The target was a nuclear transport factor 2 family protein from Herbidospora.

Target sequence: MDPLLPAIQQMIDATNRGDGDALLGAFAEDAVVNVFGRTFEGRDRIAEWNERENIGARTTVVVTGARTTGESTTVAVTVSGEGYNGPGTLTFRTHDTLIDRLDIT

Starting nanobody, numbered sequentially along the chain: QVQLQESGGGLVQPGGSLRLSCAASGFTFSDYDMSWVRQAPGEGREWVSDIYPDGSRAFYADSVKGRFTIARDNVKNTLYLLMDSLKSDDTAVYYCARPPKKRGPYGGFYDHWGQGTQVTVSS

Folding the sequences together gives this model.
Amino acid sequence: MDPLLPAIQQMIDATNRGDGDALLGAFAEDAVVNVFGRTFEGRDRIAEWNERENIGARTTVVVTGARTTGESTTVAVTVSGEGYNGPGTLTFRTHDTLIDRLDIT
Amino acid sequence: QVQLQESGGGLVQPGGSLRLSCAASGFTFSDYDMSWVRQAPGEGREWVSDIYPDGSRAFYADSVKGRFTIARDNVKNTLYLLMDSLKSDDTAVYYCARPPKKRGPYGGFYDHWGQGTQVTVSS
Repeated sequence: MDPLLPAIQQMIDATNRGDGDALLGAFAEDAVVNVFGRTFEGRDRIAEWNERENIGARTTVVVTGARTTGESTTVAVTVSGEGYNGPGTLTFRTHDTLIDRLDIT
Repeated sequence: QVQLQESGGGLVQPGGSLRLSCAASGFTFSDYDMSWVRQAPGEGREWVSDIYPDGSRAFYADSVKGRFTIARDNVKNTLYLLMDSLKSDDTAVYYCARPPKKRGPYGGFYDHWGQGTQVTVSS
């Protein structure tokens, strides 16, 4: 498995240690997080999602695989926390070294 | 015990409107996100819309955005789906569904479902 891009690694590490500021710093100001069709646009809305459903749900993420195709990196994970526990897929798009879109499926 | 009961389905012509209701009981309704999910004949379940516990924010699938409105009344413990500009592709059983109180970012699952109400859009 190739090393993840710095912003992607930062987002995952920040999730696992509960660091909301470091998590937001991995995203572009106008980034979008899409959670099964629900979209959170911009850092303020991404913080809202993070506080309700990611760090706020005490989410722990273990990477099980990653594949980069063009500007898109698909990361397979195992998730645990207060909500869902099991496999998940994170698809990141990066621009200028920051995440500008994350699709969670 | 948790109960969700949908009503308001029926037969409607294309371009028509319908309002679905979901009566909730057996839990503190205002503590939960609530969802509408639909299932067309021969297909899997498709998420339609979500609403926050206090009604402050709603989300819609692209296929219904601009045509459907989710709402809730936390005094009457009732979830609504107002459907306008209905199309044949909207034909489905519509379910009221309750996500877990803590959803987590990677799971789209629900811990309780209603019985469903049939919506048929036919000319």

All structures and binding outcomes below were computed predictions, and none was checked by experiment.

## Mutant 1: p.Tyr106Val

In the starting nanobody, Tyr106 of CDR3 lay against a largely hydrophobic patch formed by target Thr59, Val61, Val79, Tyr84, Leu90 and Ile104. Replacing it with valine improved predicted binding, and this mutant became the current lead.

Valine reached only target Val79, Tyr84 and Ile104. Since the smaller footprint fared better, the site probably accommodated a compact aliphatic group more easily than a bulky ring with a polar hydroxyl.

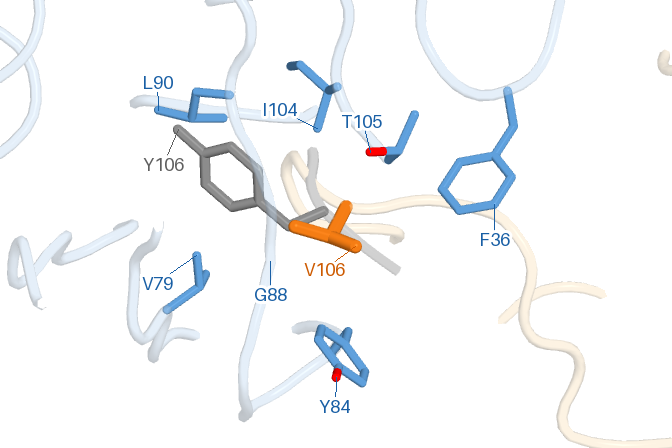
The p.Tyr106Val site, with the old side chain in gray, the new one in orange and target residues, including Val79, Tyr84 and Ile104, in blue. Each close-up shows one of several predicted models, with close polar atoms joined by dashes; the text counts only contacts that most of the models share.

## Mutant 2: p.Lys102Arg+p.Val106Leu

Both substitutions fell in CDR3, where Lys102 had touched target Glu82 and Val106 had met target Val79, Tyr84 and Ile104. Computed binding went up, and the pair was carried forward.

Arg102 formed a salt bridge with target Glu82 and also contacted Ala57. Leu106 kept target Val79 and Tyr84 while exchanging Ile104 for Gly88. Better charge pairing or a better hydrophobic fit could have helped, but their shares could not be separated.

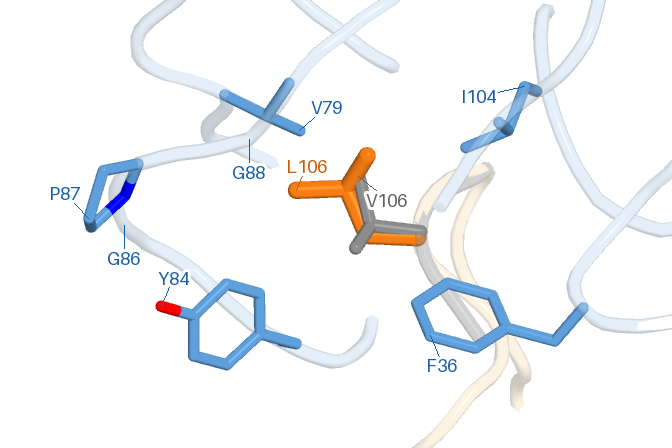
The p.Val106Leu substitution beside target Val79, Tyr84, Gly88 and Ile104.

## Mutant 3: p.Tyr52Asp+p.Pro53Gln

In CDR2, Tyr52 had hydrogen-bonded to target Glu48 and rested against both Glu48 and Arg52, while Pro53 only grazed that arginine. The double substitution was predicted to impair binding severely and was dropped.

The mutant could not be placed reliably on the target, so its contacts were unknown. Losing the ring, bringing a negative charge near target Glu48 and loosening the loop by removing proline were all plausible causes.

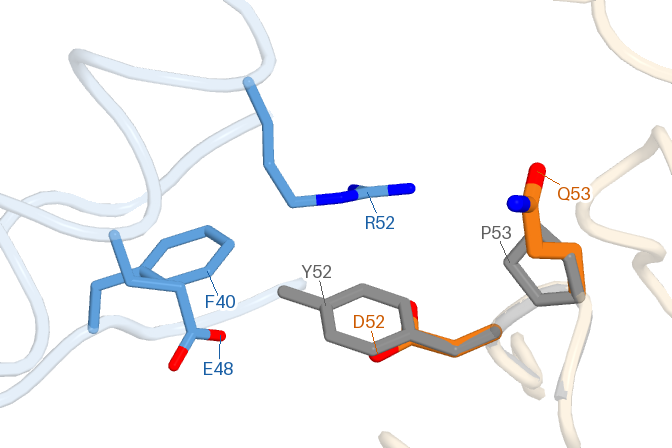
The p.Tyr52Asp+p.Pro53Gln mutant laid onto the current lead's pose, with target Phe40, Glu48 and Arg52.

## Mutant 4: p.Leu106Phe

Leu106 of CDR3 had contacted target Val79, Tyr84 and Gly88. With phenylalanine there, predicted binding was reduced, so leucine stayed.

The ring kept those partners and added target Ile104 and Thr105, but the binder's neighbouring Pro105 lost touch with target Val79. As with the original tyrosine, wider contact brought no benefit, perhaps because an aromatic ring here disturbed the seating of the loop.

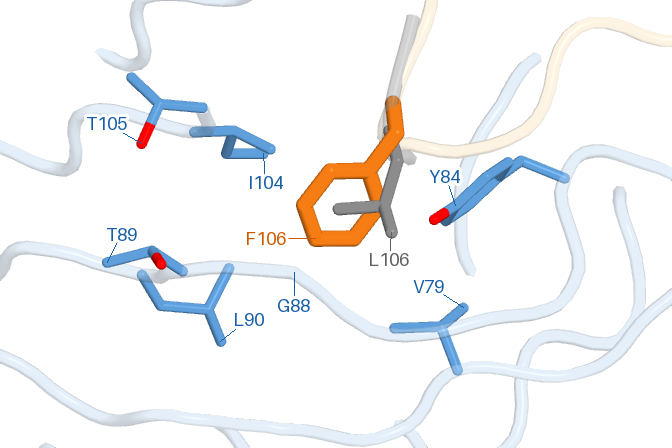
The p.Leu106Phe substitution among target Val79, Tyr84, Gly88, Ile104 and Thr105.

## Mutant 5: p.Gly104Ser

Gly104 of CDR3 had made only glancing contact with target Glu53, Ala57 and Gly83. The serine mutant was inferior to the current lead by the score and was set aside.

Ser104 leaned on target Tyr84, while binder Pro105 again lost target Val79. The loop may have needed glycine's small size or backbone freedom to position the next residue.

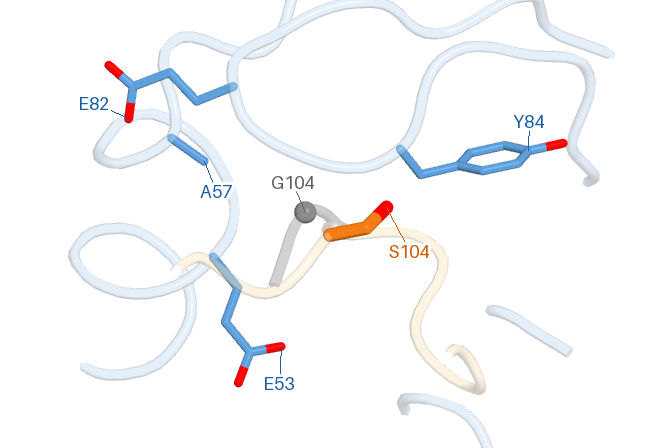
The p.Gly104Ser site with target Glu53, Ala57, Glu82 and Tyr84.

## Mutant 6: p.Pro105Leu

Pro105 of CDR3 had sat against target Thr59 and Val79. Leucine was predicted to improve binding, making this mutant the current lead.

Leu105 retained those contacts, extended to target Trp49, Leu90 and Ile104, and formed a backbone-to-backbone hydrogen bond with target Glu53. Nearby, binder Arg103 gained contact with target Arg38, and binder Arg102 lost target Ala57. Leucine probably filled the hydrophobic pocket more fully, and unlike proline it offered a backbone NH for hydrogen bonding.

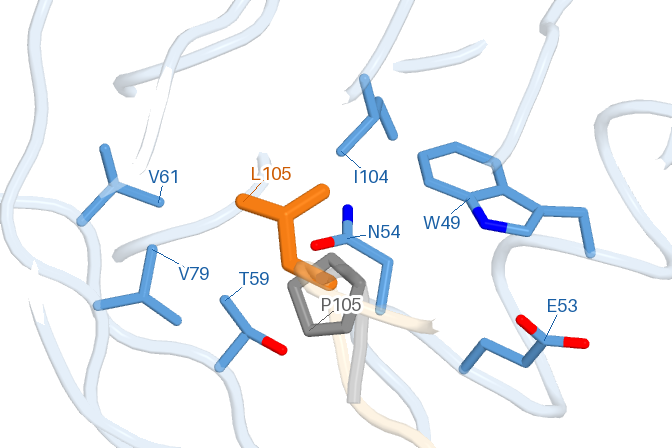
The p.Pro105Leu substitution with target Trp49, Glu53, Thr59, Val79 and Ile104.

## Mutant 7: p.Arg102Tyr+p.Leu106Met

In the current lead's CDR3, Arg102 held a salt bridge to target Glu82 and a hydrogen bond to the backbone of target Arg52. Leu106 touched target Val79, Tyr84 and Gly88. Computed binding went down when both were replaced, and neither substitution was kept.

Tyr102 still touched target Glu82 and made a backbone hydrogen bond with Gly83, but arginine's polar links were gone. Met106 added target Phe36 and Ile104. The lost salt bridge may have outweighed these gains, although methionine could also have carried a cost.

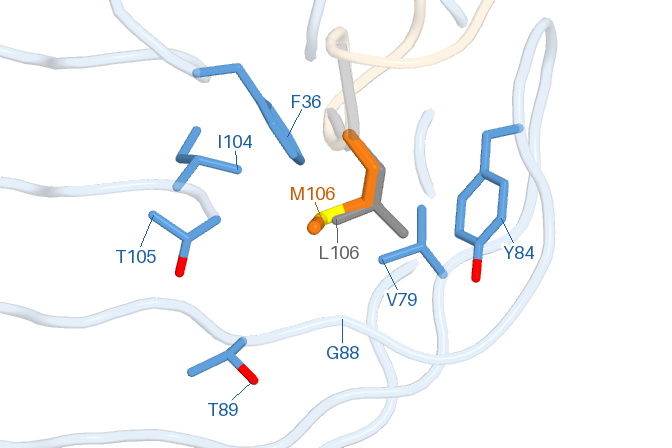
The p.Leu106Met substitution near target Phe36, Val79, Tyr84, Gly88 and Ile104.

## Mutant 8: p.Arg57Asp+p.Phe109Asn

Arg57 of CDR2 had formed a salt bridge with target Glu48 while lying against the like-charged target Arg45. Phe109 of CDR3 had rested on target Tyr84. Predicted binding was sharply reduced, and the current lead stood.

Asp57 paired with target Arg45 but now faced the like charge of Glu48, and Asn109 scarcely reached target Tyr84. The charge reversal apparently traded one repulsion for another while aromatic packing was lost, and either change could have dominated.

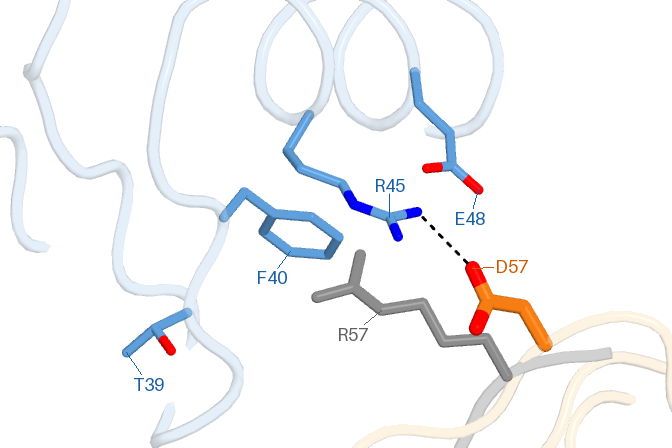
The p.Arg57Asp site with target Thr39, Phe40, Arg45 and Glu48.

## Mutant 9: p.Tyr52Gln

This substitution replaced only the CDR2 tyrosine that lay on the target's helical residues Glu48 and Arg52 and hydrogen-bonded to the former. The mutant was far inferior by the score and was discarded.

Gln52 kept only target Arg52. Binder Phe59 lost target Arg38, binder Leu105 lost target Leu90, and binder Asp62 came near the like-charged target Glu41. These scattered changes suggested that the tyrosine's ring and hydroxyl helped set the orientation of the whole nanobody.

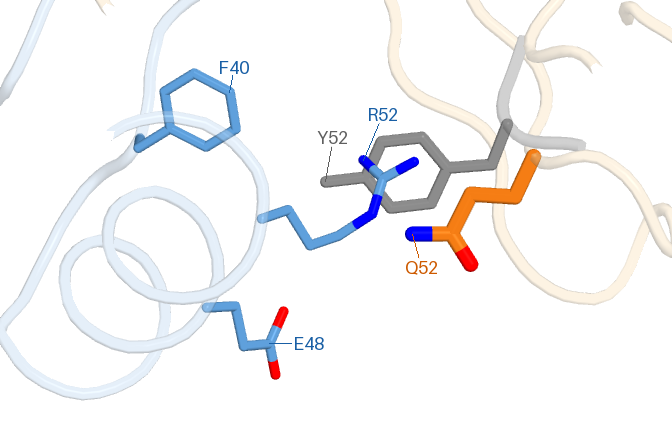
The p.Tyr52Gln substitution facing target Phe40, Glu48 and Arg52.

## Mutant 10: p.Pro53Ala+p.Leu105Pro

Pro53 of CDR2 had merely brushed target Arg52, whereas Leu105 of CDR3 had occupied the pocket around target Trp49 and Leu90 and bonded to the Glu53 backbone. Together the substitutions were predicted to impair binding, and they were not retained.

Ala53 had no lasting target contact. Pro105 touched only target Asn54 and Thr59, without the hydrogen bond. Binder Arg103 lost target Arg38, while Arg102 regained target Ala57. This resembled mutant 6 in reverse, pointing to position 105, though alanine's effect remained unknown.

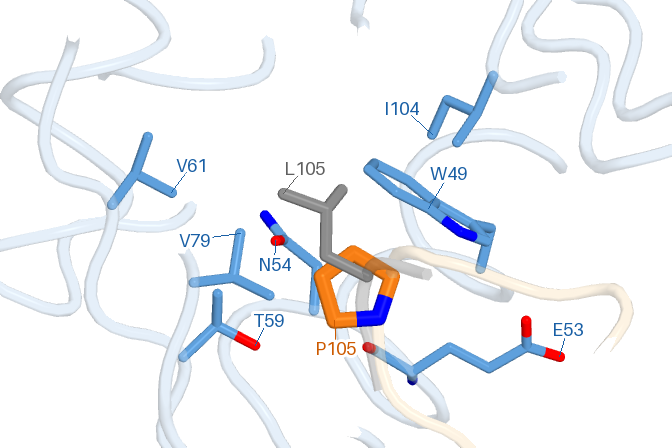
The p.Leu105Pro substitution with target Trp49, Glu53, Asn54 and Thr59.

## Mutant 11: p.Leu105Phe

The side chain of CDR3 Leu105 had contacted target Trp49, Thr59, Val79, Leu90 and Ile104. Predicted binding was essentially unchanged with phenylalanine, and the current lead kept leucine.

Phe105 preserved these contacts and the backbone bond to target Glu53, and added target Asn54. Binder Leu106 exchanged target Gly88 for Phe36 and Gly86, and binder Arg102 reached target Ala57. The pocket seemed to accept either hydrophobic side chain with some local adjustment.

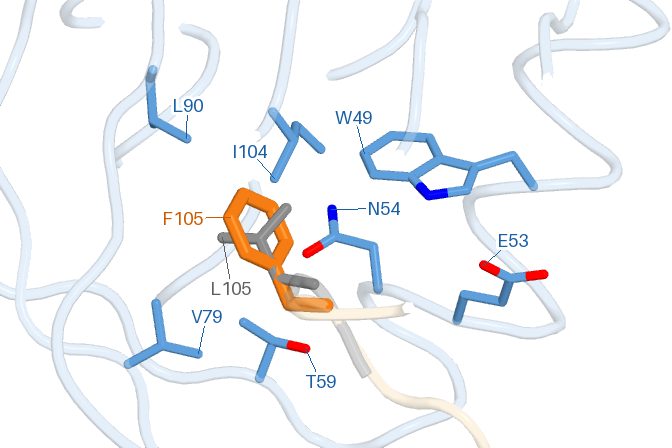
The p.Leu105Phe substitution among target Trp49, Asn54, Val79, Leu90 and Ile104.

## Mutant 12: p.Asp54Lys

Asp54 of CDR2 had no consistent partner on the target. Computed binding stayed about level after the change to lysine, which was not carried forward.

Lys54 found no partner either, so the position probably lay too far from the target for its charge to matter.

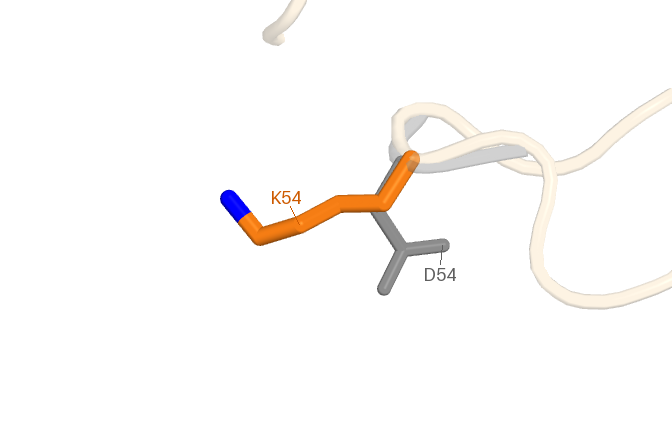
The p.Asp54Lys site, with no target residue near enough to be drawn.

## Mutant 13: p.Arg102Leu

Arg102 of CDR3 had linked the side chain of target Glu82 with the backbone of target Arg52. Leucine reduced predicted binding, so arginine remained.

Leu102 still touched target Glu82 but could supply neither the salt bridge nor the hydrogen bond, and binder Arg103 lost target Glu53. This single substitution suggested that the position depended on charge and hydrogen bonding as well as simple contact.

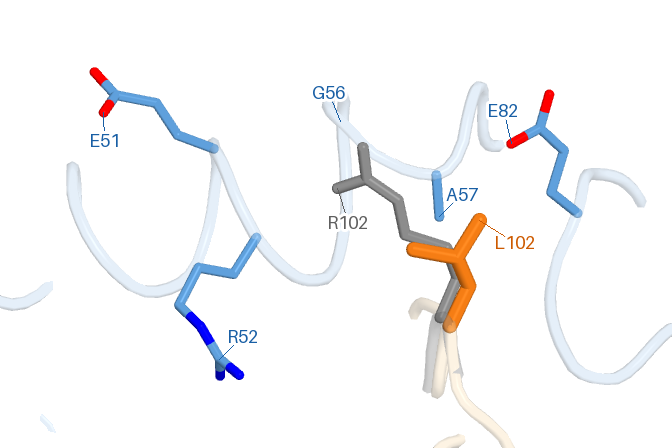
The p.Arg102Leu substitution near target Arg52, Ala57 and Glu82.

## Mutant 14: p.Gly107Met

Gly107 of CDR3 had lightly touched target Val35, Phe36 and Arg38. Computed binding went down steeply with methionine, and the mutant was dropped.

Met107 pressed against target Phe36, while binder Arg103 lost target Arg38 and binder Leu105 lost target Leu90. A long side chain in this narrow space probably pushed CDR3 out of position.

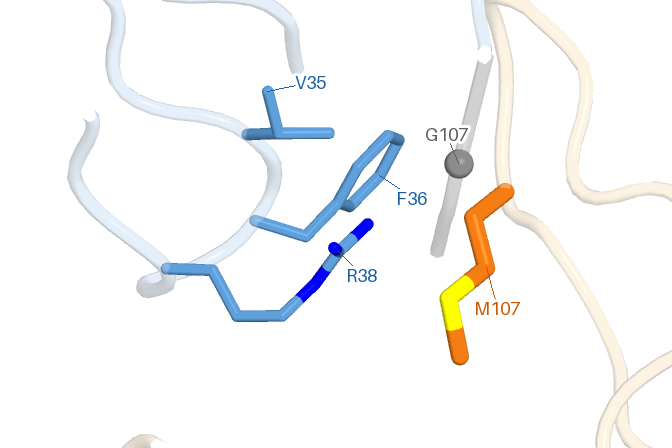
The p.Gly107Met site beside target Val35, Phe36 and Arg38.

## Mutant 15: p.Tyr52Arg+p.Leu105Tyr

Tyr52 had held CDR2 against target Glu48 and Arg52, and Leu105 had seated CDR3 among target Trp49, Val79 and Leu90. By the score, the double mutant was greatly inferior, leaving the current lead in place.

No dependable binding arrangement emerged, so contacts could not explain the result. The new arginine might have been repelled by target Arg52, or the new tyrosine's hydroxyl might have suited the hydrophobic pocket poorly.

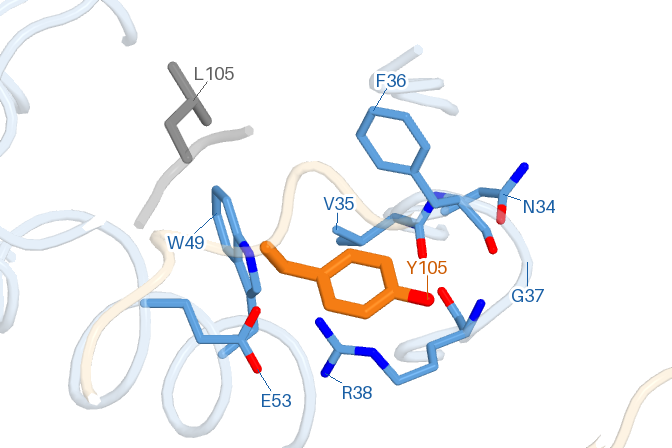
The p.Leu105Tyr substitution, with the mutant laid onto the current lead's pose, and target Phe36, Arg38, Trp49 and Glu53.

## Mutant 16: p.Leu105Tyr+p.Leu106Phe

The adjacent CDR3 leucines had together covered target Trp49, Thr59, Val79, Tyr84, Gly88, Leu90 and Ile104. Making both aromatic was predicted to impair binding heavily, and the leucines were retained.

Tyr105 kept the backbone bond to target Glu53 and added Asn54 and Val61, while Phe106 added target Phe36 and Ile104. The contacts alone did not explain the drop. Phe106 had already been unfavorable by itself, and crowding between the rings or a buried hydroxyl may have compounded that.

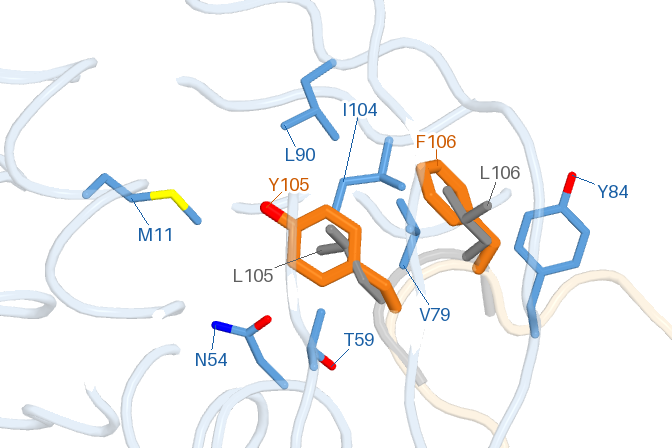
The p.Leu105Tyr+p.Leu106Phe pair with target Asn54, Thr59, Val79, Tyr84, Leu90 and Ile104.

## Mutant 17: p.Arg103Trp

Arg103 of CDR3 had lain against target Glu53 and, despite their shared charge, target Arg38. With tryptophan, predicted binding was greatly reduced, and the substitution was not kept.

Trp103 touched the same residues, but binder Asp50 lost its salt bridge to target Arg38, and binder Asp33 no longer sat near the like-charged target Glu53. The bulky indole may have disrupted this charged network at a cost exceeding any relief from repulsion.

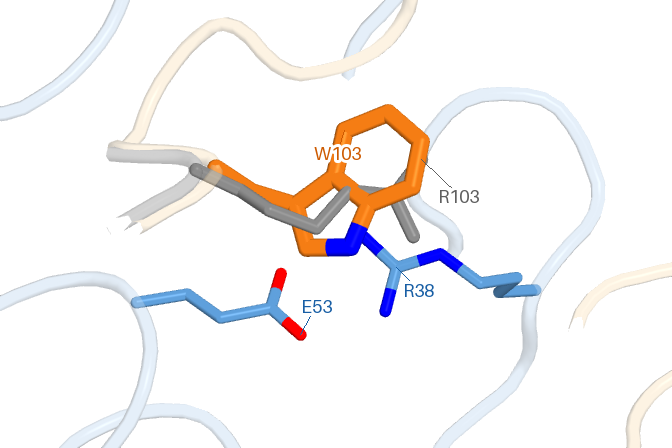
The p.Arg103Trp substitution with target Arg38 and Glu53.

## Final design and what the predictions favored

The best design overall was mutant 6, which carried p.Lys102Arg+p.Pro105Leu+p.Tyr106Leu relative to the starting nanobody. Its predicted binding was greatly improved over the start, and its interface was modelled with confidence.

Final sequence: QVQLQESGGGLVQPGGSLRLSCAASGFTFSDYDMSWVRQAPGEGREWVSDIYPDGSRAFYADSVKGRFTIARDNVKNTLYLLMDSLKSDDTAVYYCARPPKRRGLLGGFYDHWGQGTQVTVSS

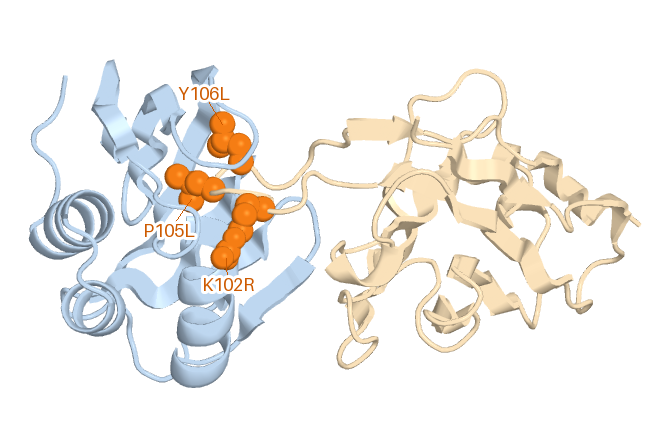
The whole final complex, with the target in pale blue, the binder in pale orange and side chains that differ from the start as orange spheres.

In CDR3, the predictions favored hydrophobic residues sized to fit the target patch around Trp49, Val79, Tyr84, Leu90 and Ile104. Binder position 105 did best with leucine or phenylalanine, both of which allowed a backbone bond to target Glu53, while position 106 preferred a modest aliphatic residue such as leucine. Arginine was favored at 102, opposite target Glu82, and at 103, beside target Arg38 and Glu53.

In CDR2, the predictions favored Tyr52 against target Glu48 and Arg52, while position 54 tolerated a charge reversal. Binder Arg57 and Phe109 appeared worth keeping, though they were only replaced together. Binder Asp33 and Asp50 paired with target Arg52 and Arg38 respectively, and binder Trp47 and Phe59 also lay against Arg38, but these positions were never varied.

The changes to avoid, by the predictions, were an aromatic ring at binder position 106, proline at 105, larger residues in place of Gly104 or Gly107, uncharged replacements for Arg102 or Arg103, and loss of Tyr52. Tyrosine at 105 remained suspect, having appeared only in double mutants.